Designing a nanobody against a MarR-type protein from Sphingorhabdus

A surface that mixes greasy side chains with charged ones poses an awkward chemical problem: a binder has to cover the hydrocarbon without stranding a charge away from water. That is the task at this site on an HTH marR-type domain-containing protein from an unclassified Sphingorhabdus, where leucines and isoleucines lie among lysine, arginine and glutamate on helices and adjoining loops. Every structure and outcome here comes from computation, not from a lab experiment.

The target, possibly one domain of the full protein: MSRAAAASLGELNRGLAKIGLRHSDVSLLILVQANPRITQSDAGKLLDIQRANMVPLVSRLLELSLISKEPVDGRSQGLLLTSKGKKILKEAQAVVDHHEVKLLLSIPERLRPHLLPILHALWDSGRSKTG

The starting nanobody: QVKLQESGGGLVQPGGSLRLSCASSVPVLLMIRTGWYRQAPGKQRELVAGIRANDRTDYADSVKGRFTISRDDAKNTVFLQMNSLTTEDTAVYYCNALGFEGDDKVDYWGQGTQVTVSS

Computed backbone of the complex, before any changes:
């Protein structure tokens, strides 16, 4: 299981690198799209990414103007996608979709209905943690 | 490696126009900033124009109103339209991009293209 997941993730990361993104970049963009105004701390918890690794990730996406910060309650700041971030995420989703089709075609037909939901769950929750 | 390649320089008469292009080997829309610097003989390299990831532009005072920076994300190219050129605009023009290598910010530079404004 973990070897297959690691090999699949490696191919996905190479595809994302062609559009200048890392897997972690896309994971955060997806999460922010689904949870507007999520805090950096909460995003880190949901992505299972340590605070020390979340700081540079969020800073990178802010510097690239893919996300913005907005006050939530006067003391904390939430994350939002910019229009550029939404556009880039559509491109990233196309890479993910293409990768999933290739995976599906490599699997015996009777097993295919089950594989994509499993891979989506692994991709969303099982990304490698640095550190 | 990020590679930047300038083109469009040359010899032009005062009052004329040139358009410089900078082709990038990676998406320019994913750079923190891209732009143009210039260096005349015996002078320090100076910022001419920049365009940021959020599309904000910056211009040196000496070129405002005459030069326009733009970006074509589909072609991964940054342009500098230079109008009403004077002899003071004679310099080597360098494309610059500020991007990321991992988590670190890194400046990339082109080799430069000569612009000469002469009668």
């Amino acid at each position: 299981m973990s070897r297959a997941a690691a090999a699949s993730l490696g191919e996905l990361n190479r595809g994302l690198a062609k559009i200048g993104l890392r897997h972690s970049d896309v994971s955060l963009l997806i999460l922010v799209q689904a949870n507007p105004r999520i805090t950096q701390s909460d995003a880190g918890k949901l992505l299972d990414i340590q605070r020390a690794n979340m700081v540079p990730l969020v800073s990178r996406l802010l510097e690239l103007s893919l996300i913005s910060k907005e006050p939530v309650d006067g003391r904390s700041q939430g994350l939002l996608l910019t229009s550029k971030g939404k556009k880039i995420l559509k491109e990233a989703q196309a890479v993910v979709d293409h990768h999933e089709v290739k995976l599906l075609l490599s699997i015996p037909e009777r097993l295919r209905p089950h594989l994509l939901p499993i891979l989506h769950a692994l991709w969303d929750s099982g990304r490698s943690k640095t550190g | 490696q990020v590679k930047l390649q300038e083109s469009g320089g040359g010899l032009v008469q005062p009052g004329g126009s040139l358009r410089l292009s900078c082709a990038s080997s990676v998406p320019v829309l994913l750079m923190i900033r891209t732009g143009w610097y210039r260096q005349a003989p015996g002078k320090q390299r100076e910022l001419v124009a920049g365009i940021r990831a959020n599309d904000r532009t910056d211009y040196a005072d000496s070129v405002k109103g005459r030069f326009t920076i733009s970006r074509d994300d589909a072609k991964n190219t940054v342009f500098l339209q230079m109008n009403s050129l004077t002899t003071e605009d004679t310099a080597v023009y360098y494309c610059n991009a500020l991007g990321f290598e991992g988590d670190d910010k890194v400046d990339y530079w082109g080799q430069g293209t000569q612009v000469t404004v002469s009668s």

Numbering runs sequentially along each chain, not by an antibody scheme. Every swap is in the binder, and each design is compared with the parent, the best so far.

Problem: Does the design with L30→W, A53→Q, G102→W and K105→H exceed, match or fall short of the parent's predicted binding?

Solution: It falls far short. In the parent, L30 of CDR1 rests on the target's G20 and L66, A53 of CDR2 on its L64, and K105 of CDR3 forms a salt bridge with its E63. Three side chains grow and a positive charge largely disappears. No reliable pose emerges, so crowding is only a guess.

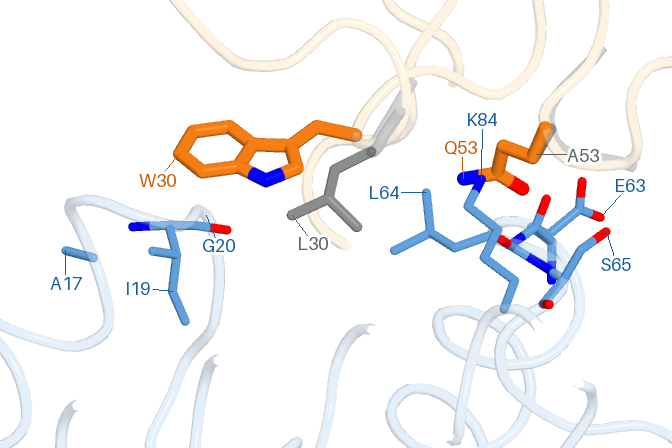
L30→W and A53→Q overlaid on the parent's pose near the target's G20, L64 and K84, with old side chains gray, new ones orange and target residues blue. Dashes in these pictures mark polar contacts in a single prediction; the text counts only contacts that most of the models share.

Problem: Is there any predicted binding penalty from P27→I with K105→D?

Solution: Yes, a large one, and the binder's placement becomes uncertain. P27 in CDR1 lies against the target's I19, and replacing it loosens the backbone. D105 would offer the target's E63 a like charge in place of a salt bridge, a plausible source of trouble.

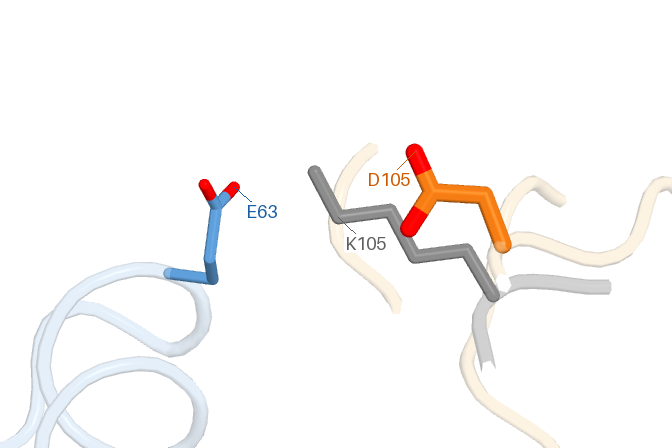
K105→D overlaid on the parent's pose beside the target's E63.

Problem: With L29→I and I32→N, would the binder be expected to hold the target more firmly?

Solution: No, much less firmly, with no dependable pose. In CDR1, L29 leans on the target's K84 and I88 and hydrogen-bonds to K84 through its backbone, while I32 sits against the target's E63. One swap changes branching and the other adds polarity; their effects cannot be separated.

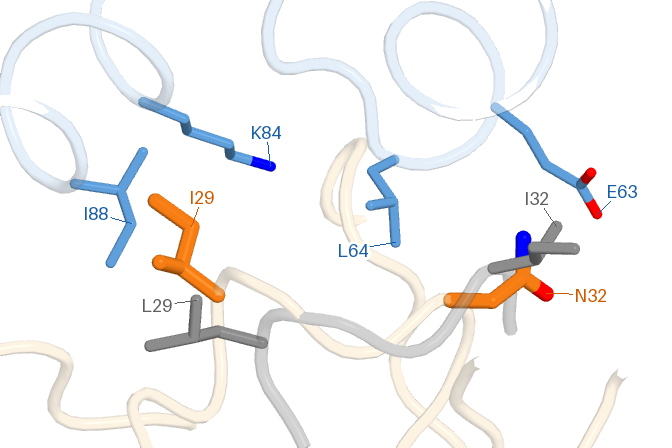
L29→I and I32→N near the target's E63, K84 and I88.

Problem: Should N54→V and D103→S go into the next round?

Solution: No; they are predicted to undermine binding badly, and the pose is unresolved. N54 in CDR2 only grazes the target's S65, but D103 in CDR3 pairs with its R22 and touches its P56. A small, neutral serine cannot make that salt bridge, which may contribute.

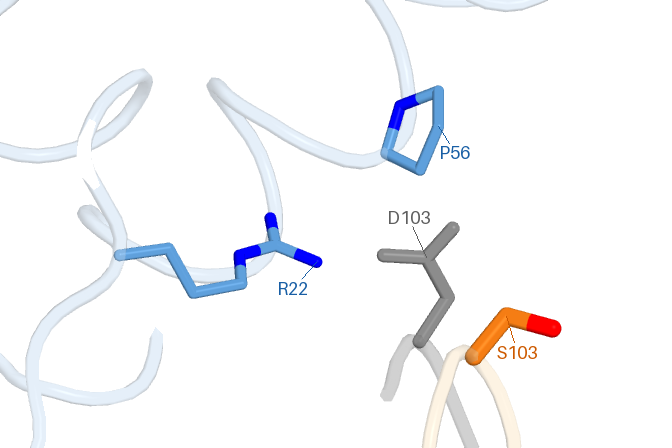
D103→S overlaid on the parent's pose near the target's R22 and P56.

Problem: What do L29→P, I32→V, F100→M and D103→E do to predicted complex formation?

Solution: They strongly disfavor it, leaving no trustworthy pose. F100 in CDR3 spreads its ring across the target's R60, E63 and L64, and methionine lacks that flat face. Proline also constrains CDR1, valine shortens position 32 and glutamate lengthens 103, so the cause stays open.

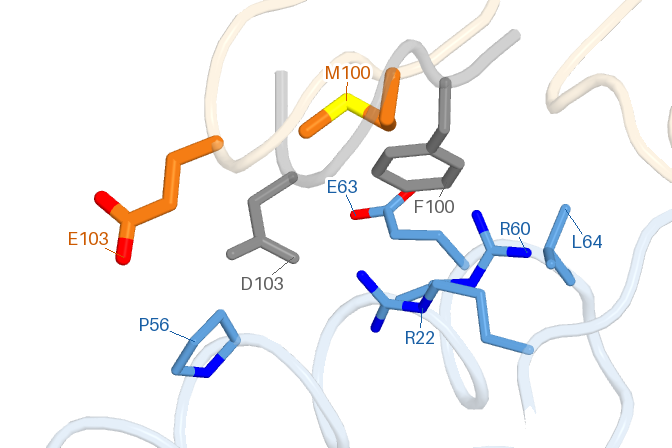
F100→M and D103→E overlaid on the parent's pose near the target's R22, R60, E63 and L64.

Problem: After F100→V and D103→P, how does modelled binding compare with the parent's?

Solution: It is far worse, and no pose is convincing. Valine probably cannot span the ring's three target partners, while proline removes the charge facing the target's R22 and restricts CDR3.

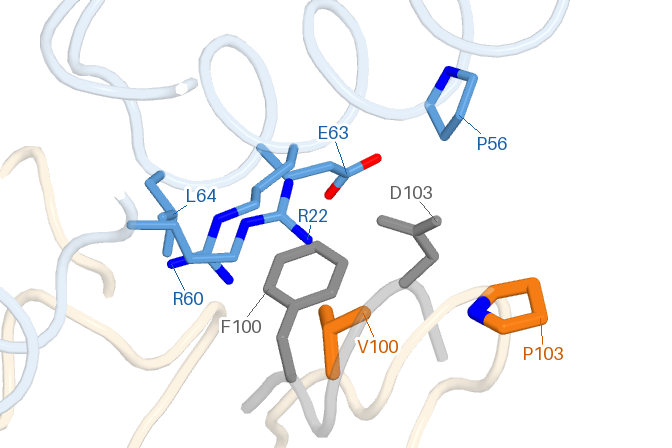
F100→V and D103→P overlaid on the parent's pose near the target's R22, P56, R60 and L64.

Problem: Do L30→H and G102→K raise, preserve or lower predicted binding?

Solution: They lower it sharply, with the pose left in doubt. Histidine brings polarity to the leucine's spot by the target's L66. G102 in CDR3 just brushes the target's R22 and R60, so a lysine there might be repelled.

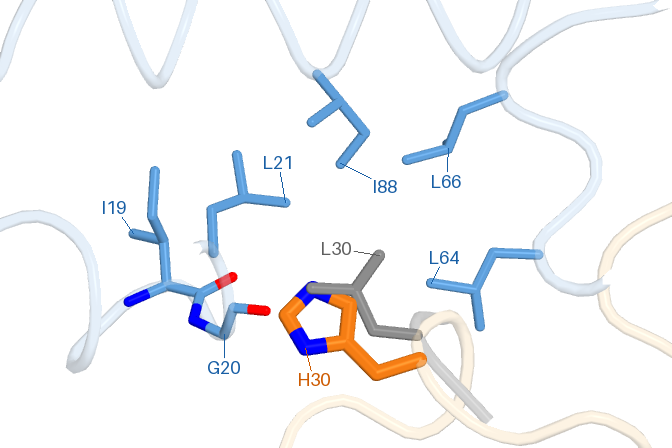
L30→H overlaid on the parent's pose among the target's G20, L21, L66 and I88.

Problem: Do N54→D and D103→I carry a predicted binding cost?

Solution: Yes, a clear one, though milder than those before. Position 54 has little target contact to lose, whereas isoleucine at 103 gives up the charge that meets the target's R22. Without a credible pose, neither swap can be blamed.

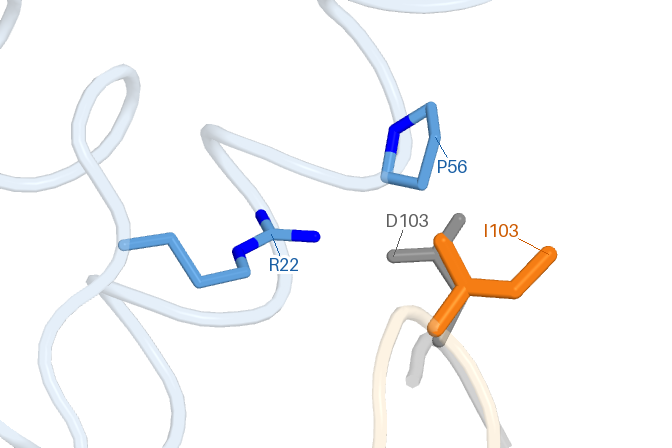
D103→I near the target's R22 and P56.

Problem: Would I32→M and N54→H tighten the modelled grip?

Solution: No, they loosen it greatly, and the binder finds no definite position. A longer side chain replaces the one against the target's E63, and a ring arrives near its S65. The parent's modest contacts here do not explain so large a loss.

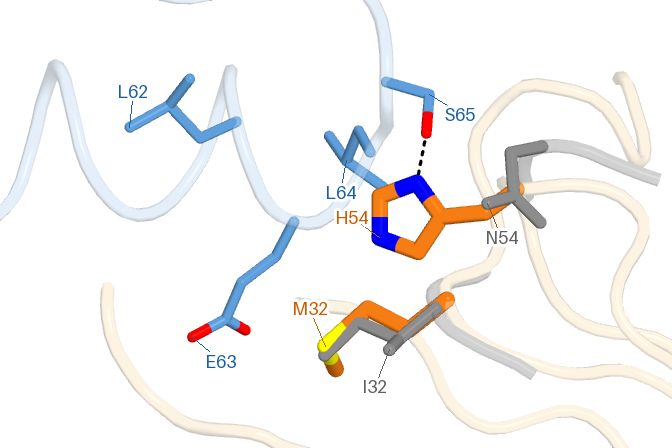
I32→M and N54→H near the target's E63, L64 and S65.

Problem: Are L29→D and A53→E worth carrying forward?

Solution: No; predicted binding drops steeply and the pose is unreliable. Both positions hydrogen-bond to the target's K84 through their backbones, so acids might seem attractive. But the old side chains touch the target's I88 and L64, respectively, where burying a charge could be costly.

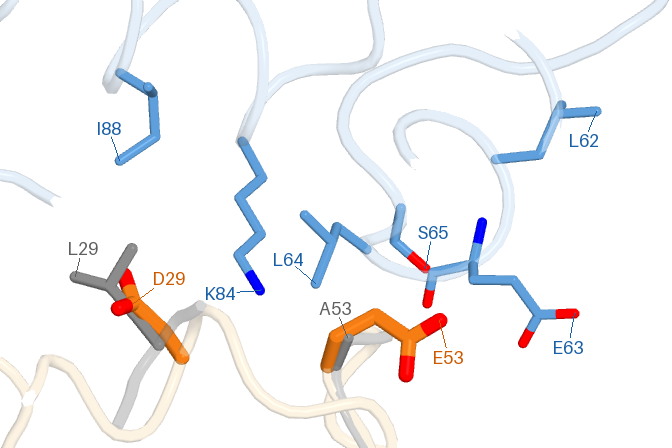
A53→E and L29→D overlaid on the parent's pose near the target's L64, K84 and I88.

Problem: How are L29→A and N54→D predicted to affect complex formation?

Solution: They favor it, and this design becomes the parent. A29 keeps the backbone hydrogen bond to the target's K84 but sheds the packing on K84 and I88, while D54 still only skims the target's S65. Those contacts do not explain the gain, though the binder's L30 now also reaches the target's L21 and I88, hinting that CDR1 settles differently.

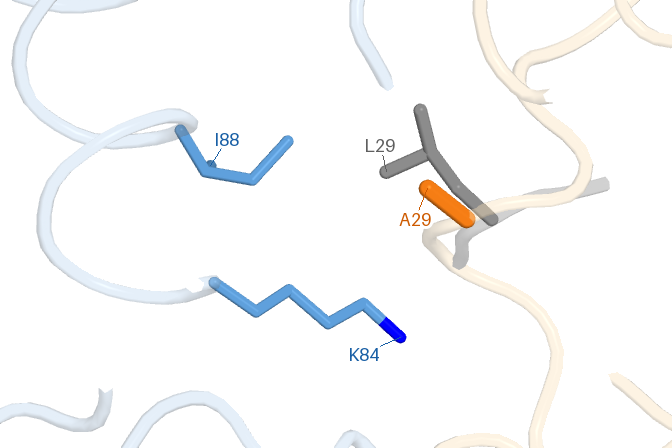
L29→A near the target's K84 and I88.

Problem: Following D54→E and F100→L, where does predicted binding stand against the parent?

Solution: Far below it, with no settled pose. Glutamate lengthens a peripheral side chain, and leucine replaces the ring lying across the target's R60, E63 and L64. Hydrophobicity alone may be insufficient at 100, although the swaps are not tested apart.

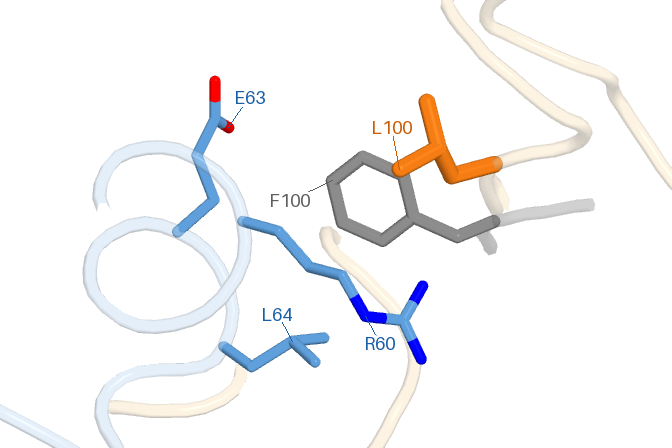
F100→L overlaid on the parent's pose near the target's R60, E63 and L64.

Problem: Does the design with L30→V and G102→D beat, equal or trail the parent in predicted binding?

Solution: It trails. V30 keeps the target's G20 and I88 but loses L21 and L66, suggesting it is too short. G102's backbone hydrogen bond to the target's R60 also goes, and D102 makes only glancing contact with the target's R22 and R60 despite its opposite charge.

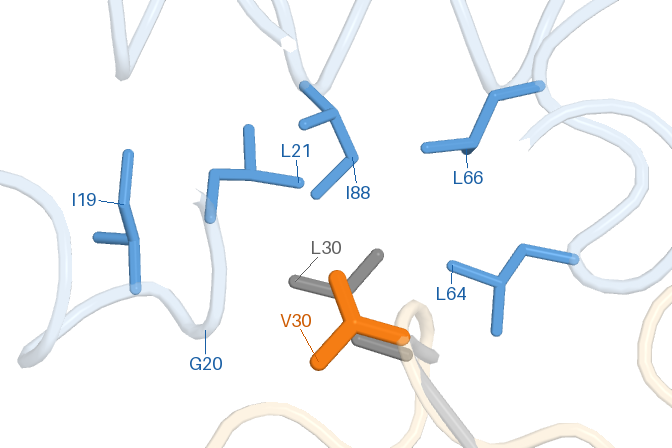
L30→V among the target's G20, L21, L66 and I88.

Problem: Any predicted penalty from T34→I and A53→S?

Solution: None; they bring a gain and join the parent. S53 keeps alanine's packing on the target's L64 and backbone hydrogen bond to K84, while adding hydrogen bonds to the target's S65 and the backbone of E63. A small hydroxyl seems to suit this spot. Position 34 in CDR1 has no lasting target contact either way, but an indirect contribution remains possible.

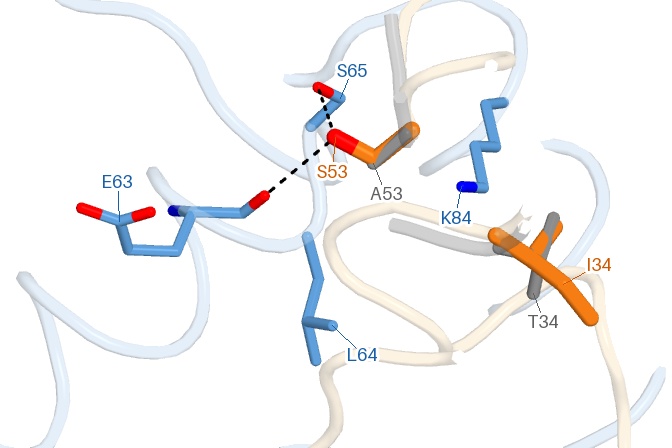
A53→S and T34→I, with the target's E63, L64, S65 and K84.

Problem: Would S53→N and D54→E be expected to give a firmer hold?

Solution: No, a far weaker one. N53 makes a hydrogen bond to the target's K84 but loses serine's contacts with E63, L64 and S65. E54 stays at the fringe, like D54. The likelier explanation is that the larger amide fits poorly at 53.

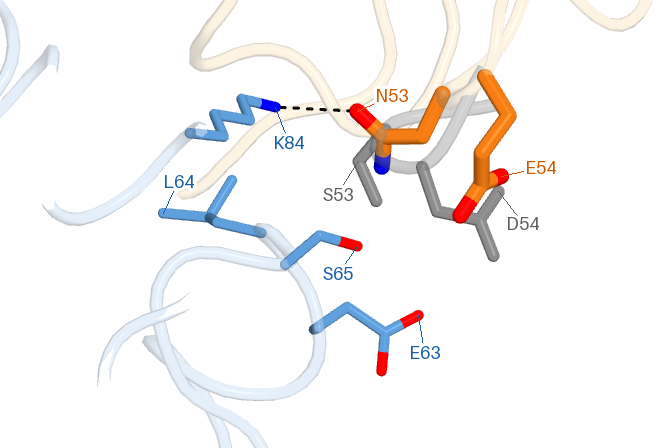
S53→N and D54→E near the target's E63, L64, S65 and K84.

Problem: Should A29→I, L30→M, T57→I and D103→Y be kept?

Solution: Yes; together they boost predicted binding and form the new parent. I29 adds packing on the target's K84 while keeping the backbone bond. M30 gives up the target's G20 but retains L21, L66 and I88. Position 57 in CDR2 stays away from the target. Y103 trades the salt bridge with the target's R22 for broader packing, on L57 and R60 as well as P56. No swap earns sole credit, but that salt bridge appears dispensable, perhaps when a ring covers enough surface instead.

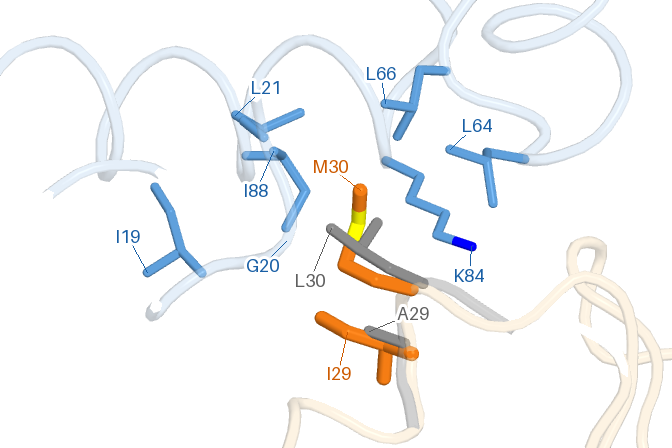
L30→M and A29→I near the target's L21, L66, K84 and I88.

Problem: What is the predicted effect of F100→K and K105→N on complex formation?

Solution: It is strongly disfavored. K100 forms a salt bridge with the target's E63 but abandons R60 and L64, while N105 loses its own bridge to E63. The binder's Y103 gains packing and a hydrogen bond with the target's R22, yet this apparently cannot compensate.

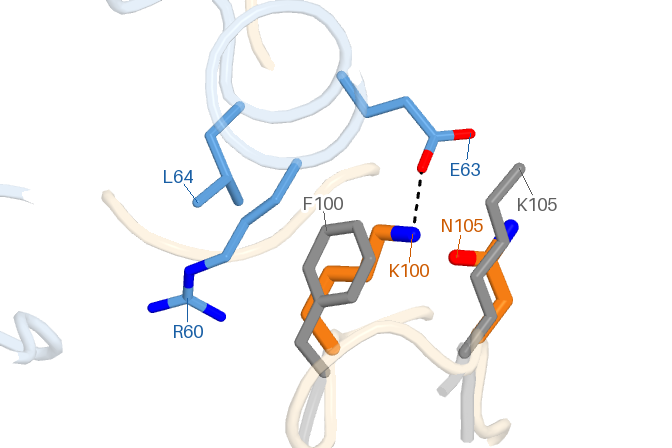
F100→K and K105→N near the target's R60, E63 and L64.

Problem: After S53→Q and F100→N, how does the binder compare with the parent in modelled binding?

Solution: It does far worse, and no pose can be trusted. Glutamine probably outgrows the space where serine meets the target's E63, L64 and S65, and asparagine replaces the broad ring at 100 with a small polar group.

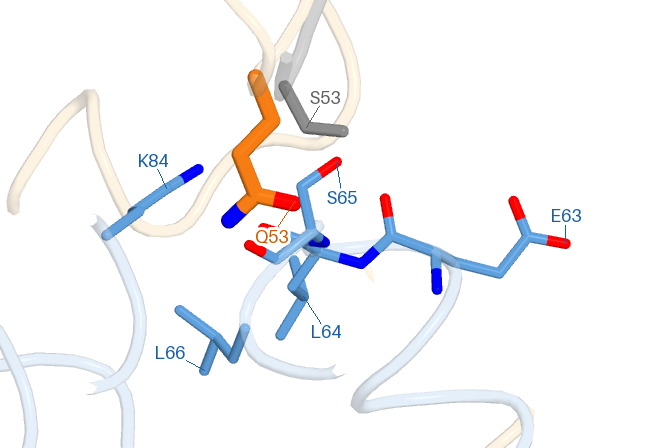
S53→Q overlaid on the parent's pose near the target's E63, L64, S65 and K84.

The best design overall differs from the start by L29→I, L30→M, T34→I, A53→S, N54→D, T57→I and D103→Y. It is predicted to bind far better, with moderate confidence in the interface.

Its sequence: QVKLQESGGGLVQPGGSLRLSCASSVPVIMMIRIGWYRQAPGKQRELVAGIRSDDRIDYADSVKGRFTISRDDAKNTVFLQMNSLTTEDTAVYYCNALGFEGYDKVDYWGQGTQVTVSS

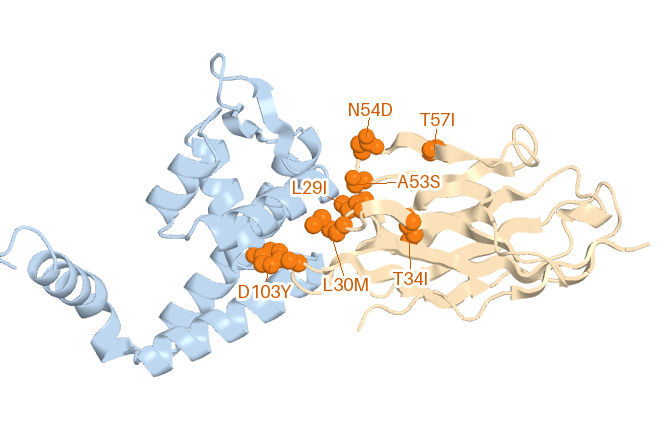
The final complex, with the target pale blue, the binder pale orange and side chains that differ from the start as orange spheres.

What does this target want? Since swaps always come in groups, the preferences are inferences. In CDR1, the predictions favor keeping P27 against the target's K18 and I19, alanine or isoleucine at 29 with a backbone bond to its K84, and leucine or methionine at 30 to reach its L21, L66 and I88. In CDR2, they favor a small residue at 53, especially serine bonding to the target's E63 backbone and S65. In CDR3, they favor F100 across the target's R60, E63 and L64, tyrosine at 103 over its P56, L57 and R60, and a positive K105 opposite its E63.

They discourage short or ring-bearing side chains at 30, anything larger than serine at 53, and replacing I32, F100, G102 or K105, since every design that does so fares worse. They also give little support to adding a charge merely because an opposite one lies nearby.